# Mutating a minibinder against ribosomal protein bS6

A tryptophan lies on the β-sheet of the small ribosomal subunit protein bS6, offering a broad aromatic surface among aliphatic and charged neighbours. An 85-residue minibinder was modelled against this site and mutated in successive rounds. The structures and outcomes reported here were computed rather than measured, and remain unverified predictions.

Target sequence: MRHYEVMVILDPDLEERAVSPLIETFLAVVRNGGGKVEKVDTWGRRRLSYEINKKPEGIYSVIDINATPDVVKELDRQLNLNESVLRTKVLRPETH

Starting binder: GYIEILATAPGETEPHKLRRAPVPPSEITDAELRRRGRQAAQMFALEYPGKIKPGDPVTVTLYYTESDDESKIGENRKTYTFPIQ

Predicted structure:
Amino acid sequence: MRHYEVMVILDPDLEERAVSPLIETFLAVVRNGGGKVEKVDTWGRRRLSYEINKKPEGIYSVIDINATPDVVKELDRQLNLNESVLRTKVLRPETH
Amino acid sequence: GYIEILATAPGETEPHKLRRAPVPPSEITDAELRRRGRQAAQMFALEYPGKIKPGDPVTVTLYYTESDDESKIGENRKTYTFPIQ
């Protein structure tokens, strides 16, 4: 078990009611793999300095988890396949 | 309490407002402000794929107040520079 920060920028065209269920699908990947979700911090819509896929905004969320590297690999794979995830990055907050 | 976080990209002088949020006064500590700043810097870099590279410095400014009066948010300031991971 290691602490990871999972950073996502979601498609701004998502309906407001669809944001939380989408995030929950990724949280389920963590929990089903035996990990723990420590915090979900959704920043909301923010205007991007540069467009992503011709979209001038994005929905920002940071997810703190404790999970094995294998669970994180599966989460990363699913995030990168999802059409509503414009950008994603997984970090270990205590690295240099 | 309240915080506002701004970031400045390498080679620029104009900061970008990233977020403004309530925060419990107990979380207004040097360690927690630094943690929030580092996190904000990494999120900011994610907007700039290819322009902000791993190792590049991003400067973050946090304005904050322990008061429940949000108008006092500008009374305190901390500035950090983080290398992007």

The binder's first helix lay across the sheet, while its second strand ran beside target W43, R46 and S49. Each round began from the best design so far and was judged against it. All mutations were in the binder.

## Round 1: R19D

R19, on the second strand, formed a salt bridge with target D41 and rested against target W43. Predicted affinity decreased following R19D, and the mutation was discarded. The shorter aspartate kept no steady target contact, so the loss of both interactions probably explained the decline.

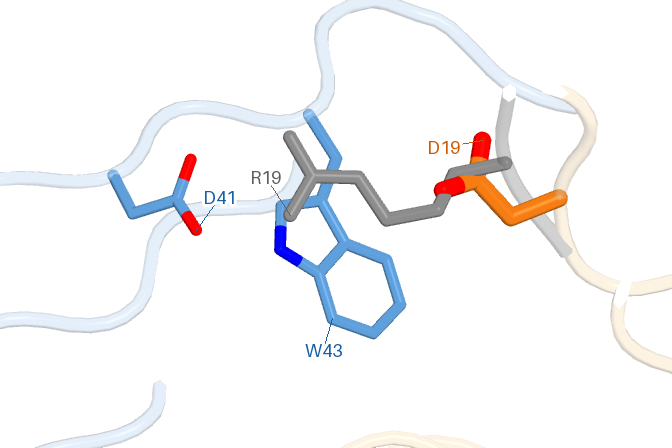
R19D near target D41 and W43, with the old side chain in gray, the new one in orange and target residues in blue. These views use one predicted model apiece and draw its polar contacts as dashes; only those that persist from model to model count as bonds in the text.

## Round 2: A40L and E47F

On the helix, A40 grazed target W43. E47 paired with target R46, lay against L48 and Y60, and hydrogen-bonded to Y60 and the S49 backbone. The two mutations greatly weakened predicted binding and were dropped. L40 reached target W43 and F47 met target I9, Y50 and I52, but the binder shifted and its second strand lost polar contacts. Phenylalanine could not replace the glutamate's hydrogen bonds, although either mutation might have caused the shift.

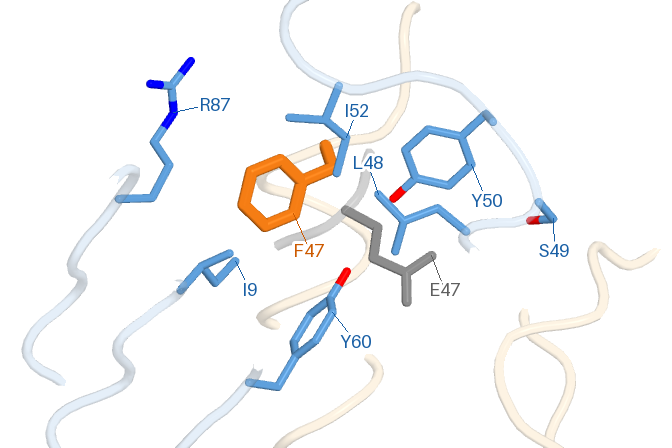
E47F among target I9, L48, S49, Y50, I52 and Y60.

## Round 3: E66D

E66 sat in a loop without steady target contact. E66D likely made the binder neither tighter nor looser, and was not retained. The aspartate preserved the charge and likewise stayed clear of the interface.

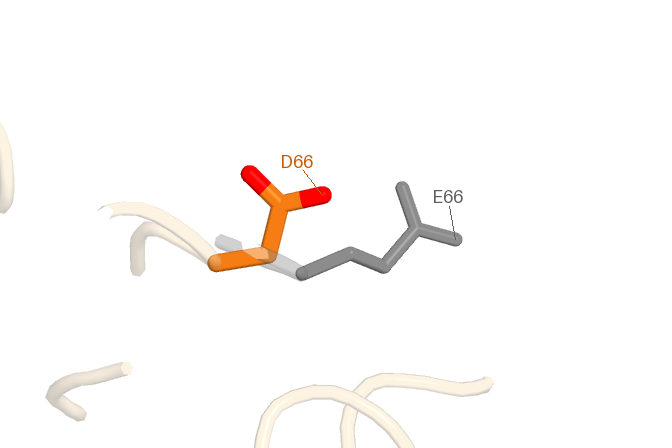
E66D, with no target residue close enough to be drawn.

## Round 4: R38M

R38, on the helix, formed a salt bridge with target E5 and leaned on target P93. Modelled affinity fell after R38M, so the arginine stayed. Methionine held neither contact, suggesting that a long side chain was insufficient here without a positive charge.

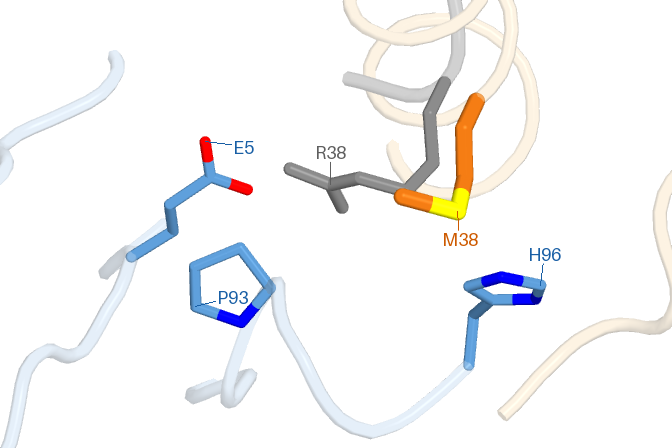
R38M near target E5, P93 and H96.

## Round 5: K17S and E47Q

K17, on the second strand, made a backbone hydrogen bond with target R46, the residue that also formed a salt bridge with binder E47. K17S with E47Q improved predicted binding, giving a new best design so far. S17 had no steady contact. Q47 gave up the salt bridge but still lay against target L48 and Y60 and hydrogen-bonded to Y60 and the S49 backbone. A neutral amide thus appeared adequate, though the contacts did not explain the gain or show which mutation produced it.

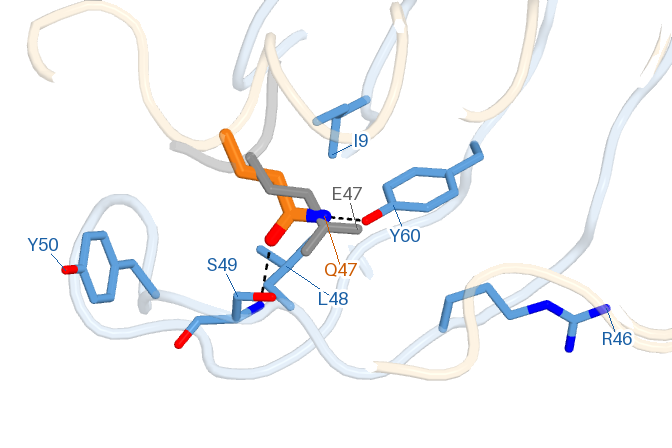
E47Q beside target R46, L48, S49 and Y60.

## Round 6: L46Q

The helical L46 nestled among target M7, I9, R87, T88 and K89. L46Q likely made the binder much looser, and was rejected. Glutamine touched only R87 and K89 of that group. A polar amide presumably suited the greasy surface of M7 and I9 poorly.

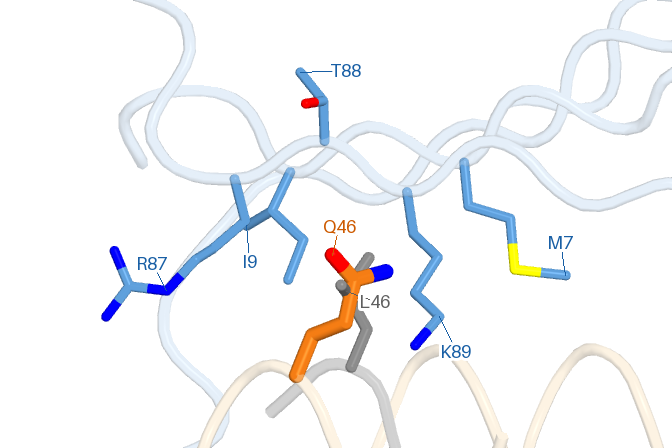
L46Q among target M7, I9, R87, T88 and K89.

## Round 7: R19D

R19 still paired with target D41 and lay against W43, now in a binder carrying S17 and Q47. Predicted affinity increased following R19D, which was carried forward. This time the aspartate touched target W43 and formed a salt bridge with R46, while binder E12 and H16 gained contacts with target Y50. The contrast with round 1 suggested that removing the E47 charge had freed target R46 for a new acidic partner, although K17S might also have contributed.

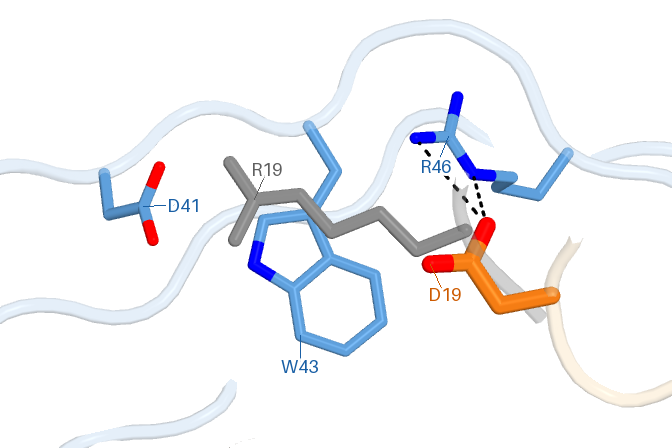
R19D near target D41, W43 and R46.

## Round 8: Q47Y

Q47 rested on target L48 and hydrogen-bonded to Y60 and the backbone of S49 and Y50. Q47Y sharply weakened modelled binding and was set aside. Tyrosine lay against target I9 and P56 instead, the binder moved, and its E12 lost hold of target Y50. Together with round 2, this suggested that an aromatic ring fitted badly where a slimmer polar group could bond to the target's loop.

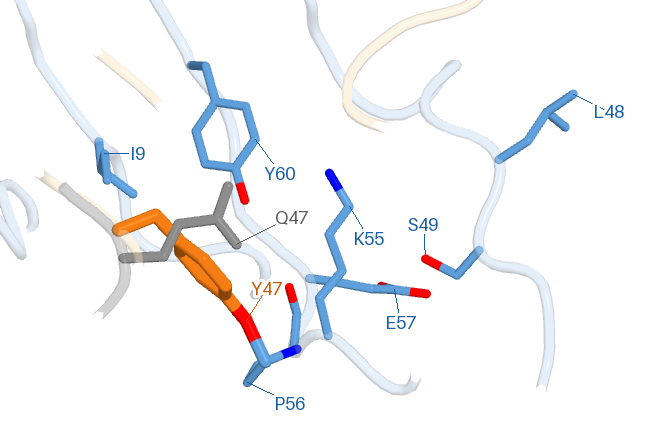
Q47Y among target I9, L48, S49, P56 and Y60.

## Round 9: H16Q and D19Q

On the second strand, H16 contacted target S49 and Y50, hydrogen-bonding to the latter, while D19 engaged target W43 and R46. The double mutation likely made the binder far looser, and was not kept. Q16 hydrogen-bonded to target S49, Y60 and the R47 backbone, and Q19 retained only W43. These new bonds apparently did not offset the lost salt bridge and Y50 contacts, but the two effects could not be separated.

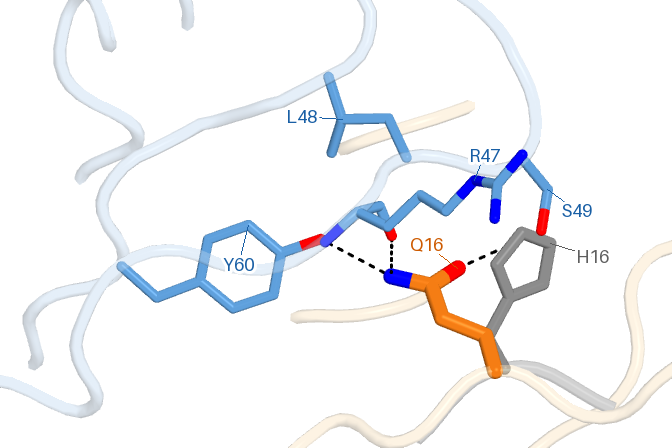
H16Q near target R47, L48, S49 and Y60, with the old binder laid onto the new pose.

## Round 10: R38Y and A40M

On the helix, R38 paired with target E5, and A40 only brushed target W43. Computed affinity decreased following R38Y and A40M, and both were discarded. Y38 lay against target E94, and M40 against W43. Losing the E5 salt bridge was a plausible cause, as in round 4, though the methionine's effect was not isolated.

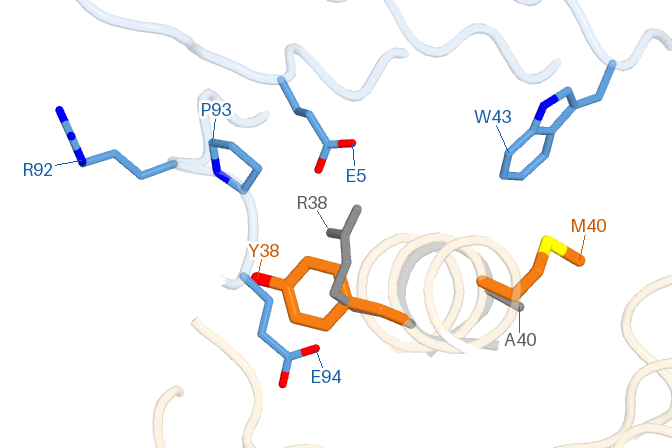
R38Y and A40M near target E5, W43, R92, P93 and E94.

## Round 11: R35E

R35, on the helix, sat close to the similarly charged target K39. R35E greatly weakened predicted binding and was dropped. The glutamate lay near target E5, apparently exchanging one repulsion for another, and binder E12 and H16 lost their hydrogen bonds to target Y50.

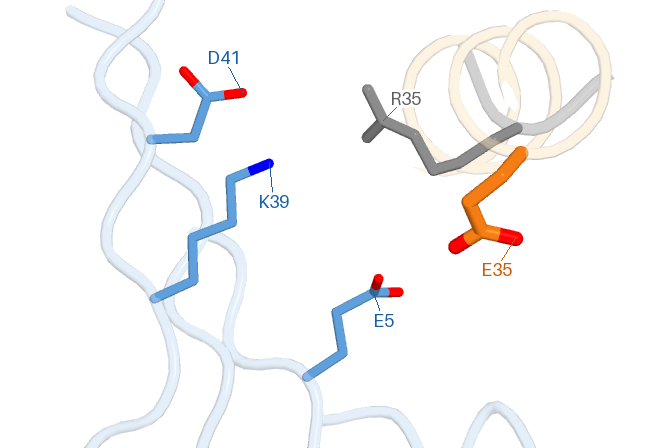
R35E near target E5, K39 and D41.

## Round 12: R35L

R35, still beside target K39, was next replaced with leucine. R35L likely made the binder tighter, and was adopted. Leucine scarcely touched target E5, while binder R36 and A40 settled against target W43. With both positive and negative target residues nearby, a neutral side chain probably helped by avoiding repulsion rather than by making contacts of its own.

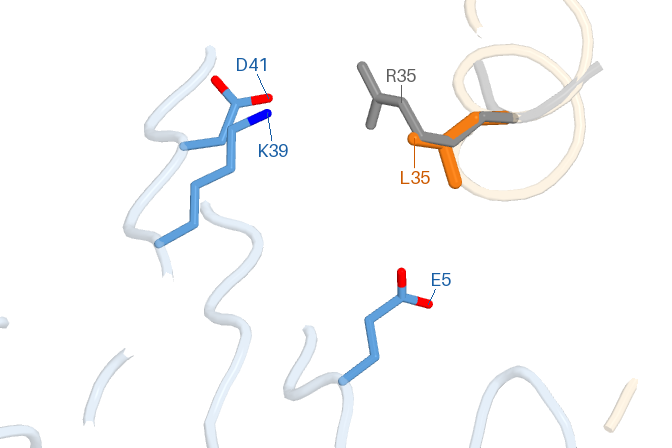
R35L near target E5, K39 and D41.

## Round 13: L46E

L46 now lay against target I9, R87, T88 and K89, with a backbone hydrogen bond to R87. Predicted affinity dropped steeply following L46E, and the leucine was retained. The model could not place the mutant binder with confidence. Despite the nearby basic residues, this position seemed to need a hydrophobic side chain, in agreement with round 6.

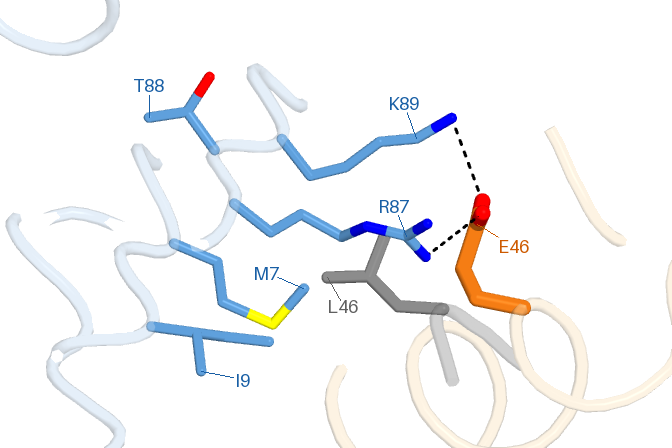
L46E among target M7, I9, R87, T88 and K89.

## Round 14: F44L and P49T

The helical F44 rested on target S49 and Y50, and P49, in the following loop, on target R87. Together, F44L and P49T markedly weakened modelled binding and were rejected. T49 hydrogen-bonded to target R87, but L44 only skimmed S49, and binder E12 and H16 lost their hydrogen bonds to target Y50. The phenylalanine may have supported this cluster, though a cost from replacing the rigid proline could not be excluded.

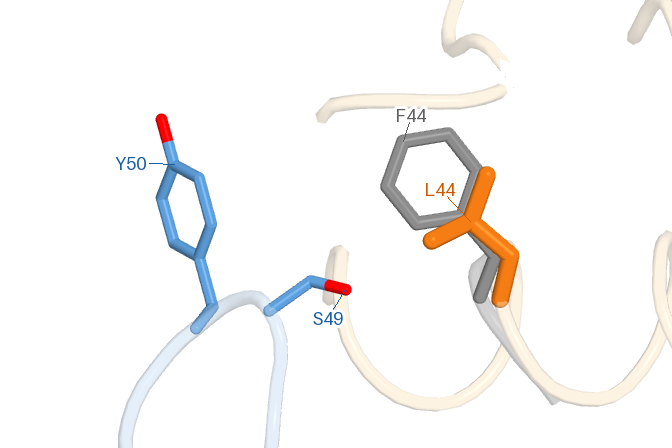
F44L beside target S49 and Y50.

## Round 15: S17D and Y48F

S17, on the second strand, grazed target S49, while the loop residue Y48 lay against target Y50. The pair of mutations likely made the binder looser, and was not kept. D17 made only marginal contact with target R47, and F48 still touched Y50. Binder E12 and H16 lost interactions with target Y50, as did P49 with target R87, but neither mutation clearly accounted for this.

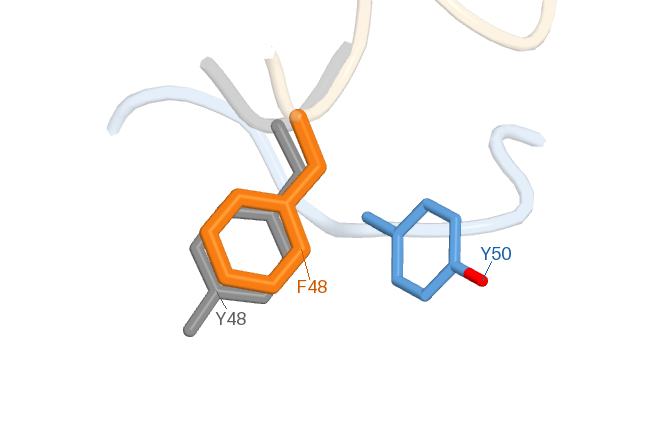
Y48F beside target Y50.

## Round 16: R38W and Y48F

R38 held its salt bridge with target E5, and Y48 lay against target Y50. Computed affinity fell sharply following R38W and Y48F, and both were discarded. No reliable binding arrangement emerged. Tryptophan removed the charge and added bulk, a plausible liability given rounds 4 and 10, but Y48F may have shared responsibility.

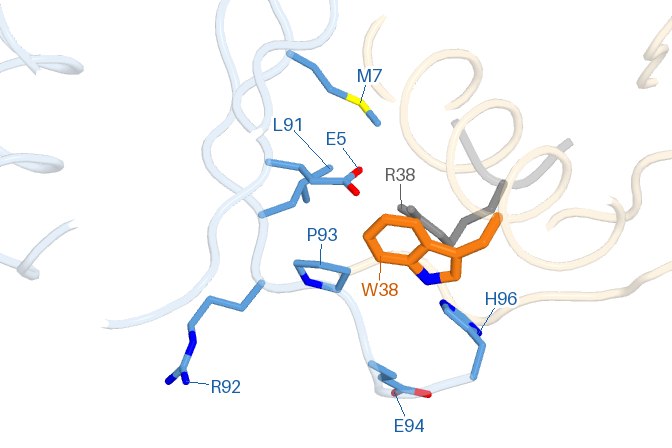
R38W near target E5, M7, L91, R92, P93 and E94.

## The final design

The best design overall came from round 12 and carried K17S, R19D, R35L and E47Q. It was predicted to bind far better than the starting design, and its interface was modelled with confidence.

Final binder: GYIEILATAPGETEPHSLDRAPVPPSEITDAELRLRGRQAAQMFALQYPGKIKPGDPVTVTLYYTESDDESKIGENRKTYTFPIQ

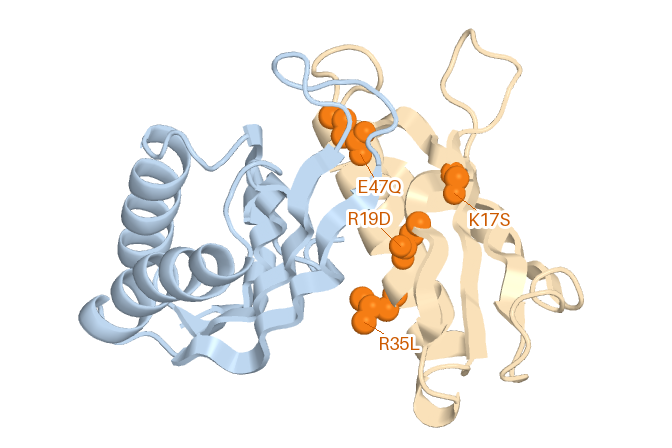
The final complex, with the target in pale blue, the binder in pale orange and side chains that differ from the start as orange spheres.

## What the target wants from a binder

The predictions favored a hydrophobic centre, with leucine at binder position 46 against target I9 and the R87–K89 stretch. Polar and acidic replacements there were both costly. Binder Q39, Q42 and M43 covered the adjoining surface around target M7, although they were never varied.

Around this centre, the model preferred charges matched to their partners: arginine at binder position 38 for target E5, and aspartate at 19 for target R46, the latter only once S17 and Q47 were present. Position 35 did best with neutral leucine, whereas either charge met a like charge on the target. Position 47 favored a slim polar side chain able to hydrogen-bond to target Y60 and the S49 backbone, and both designs with an aromatic ring there fared much worse.

Finally, the predictions favored keeping binder E12, H16, F44 and Y48 gathered around target Y50, and gave no support for enlarging binder A40 against target W43. That evidence was less direct, since these positions were changed only in pairs or not at all.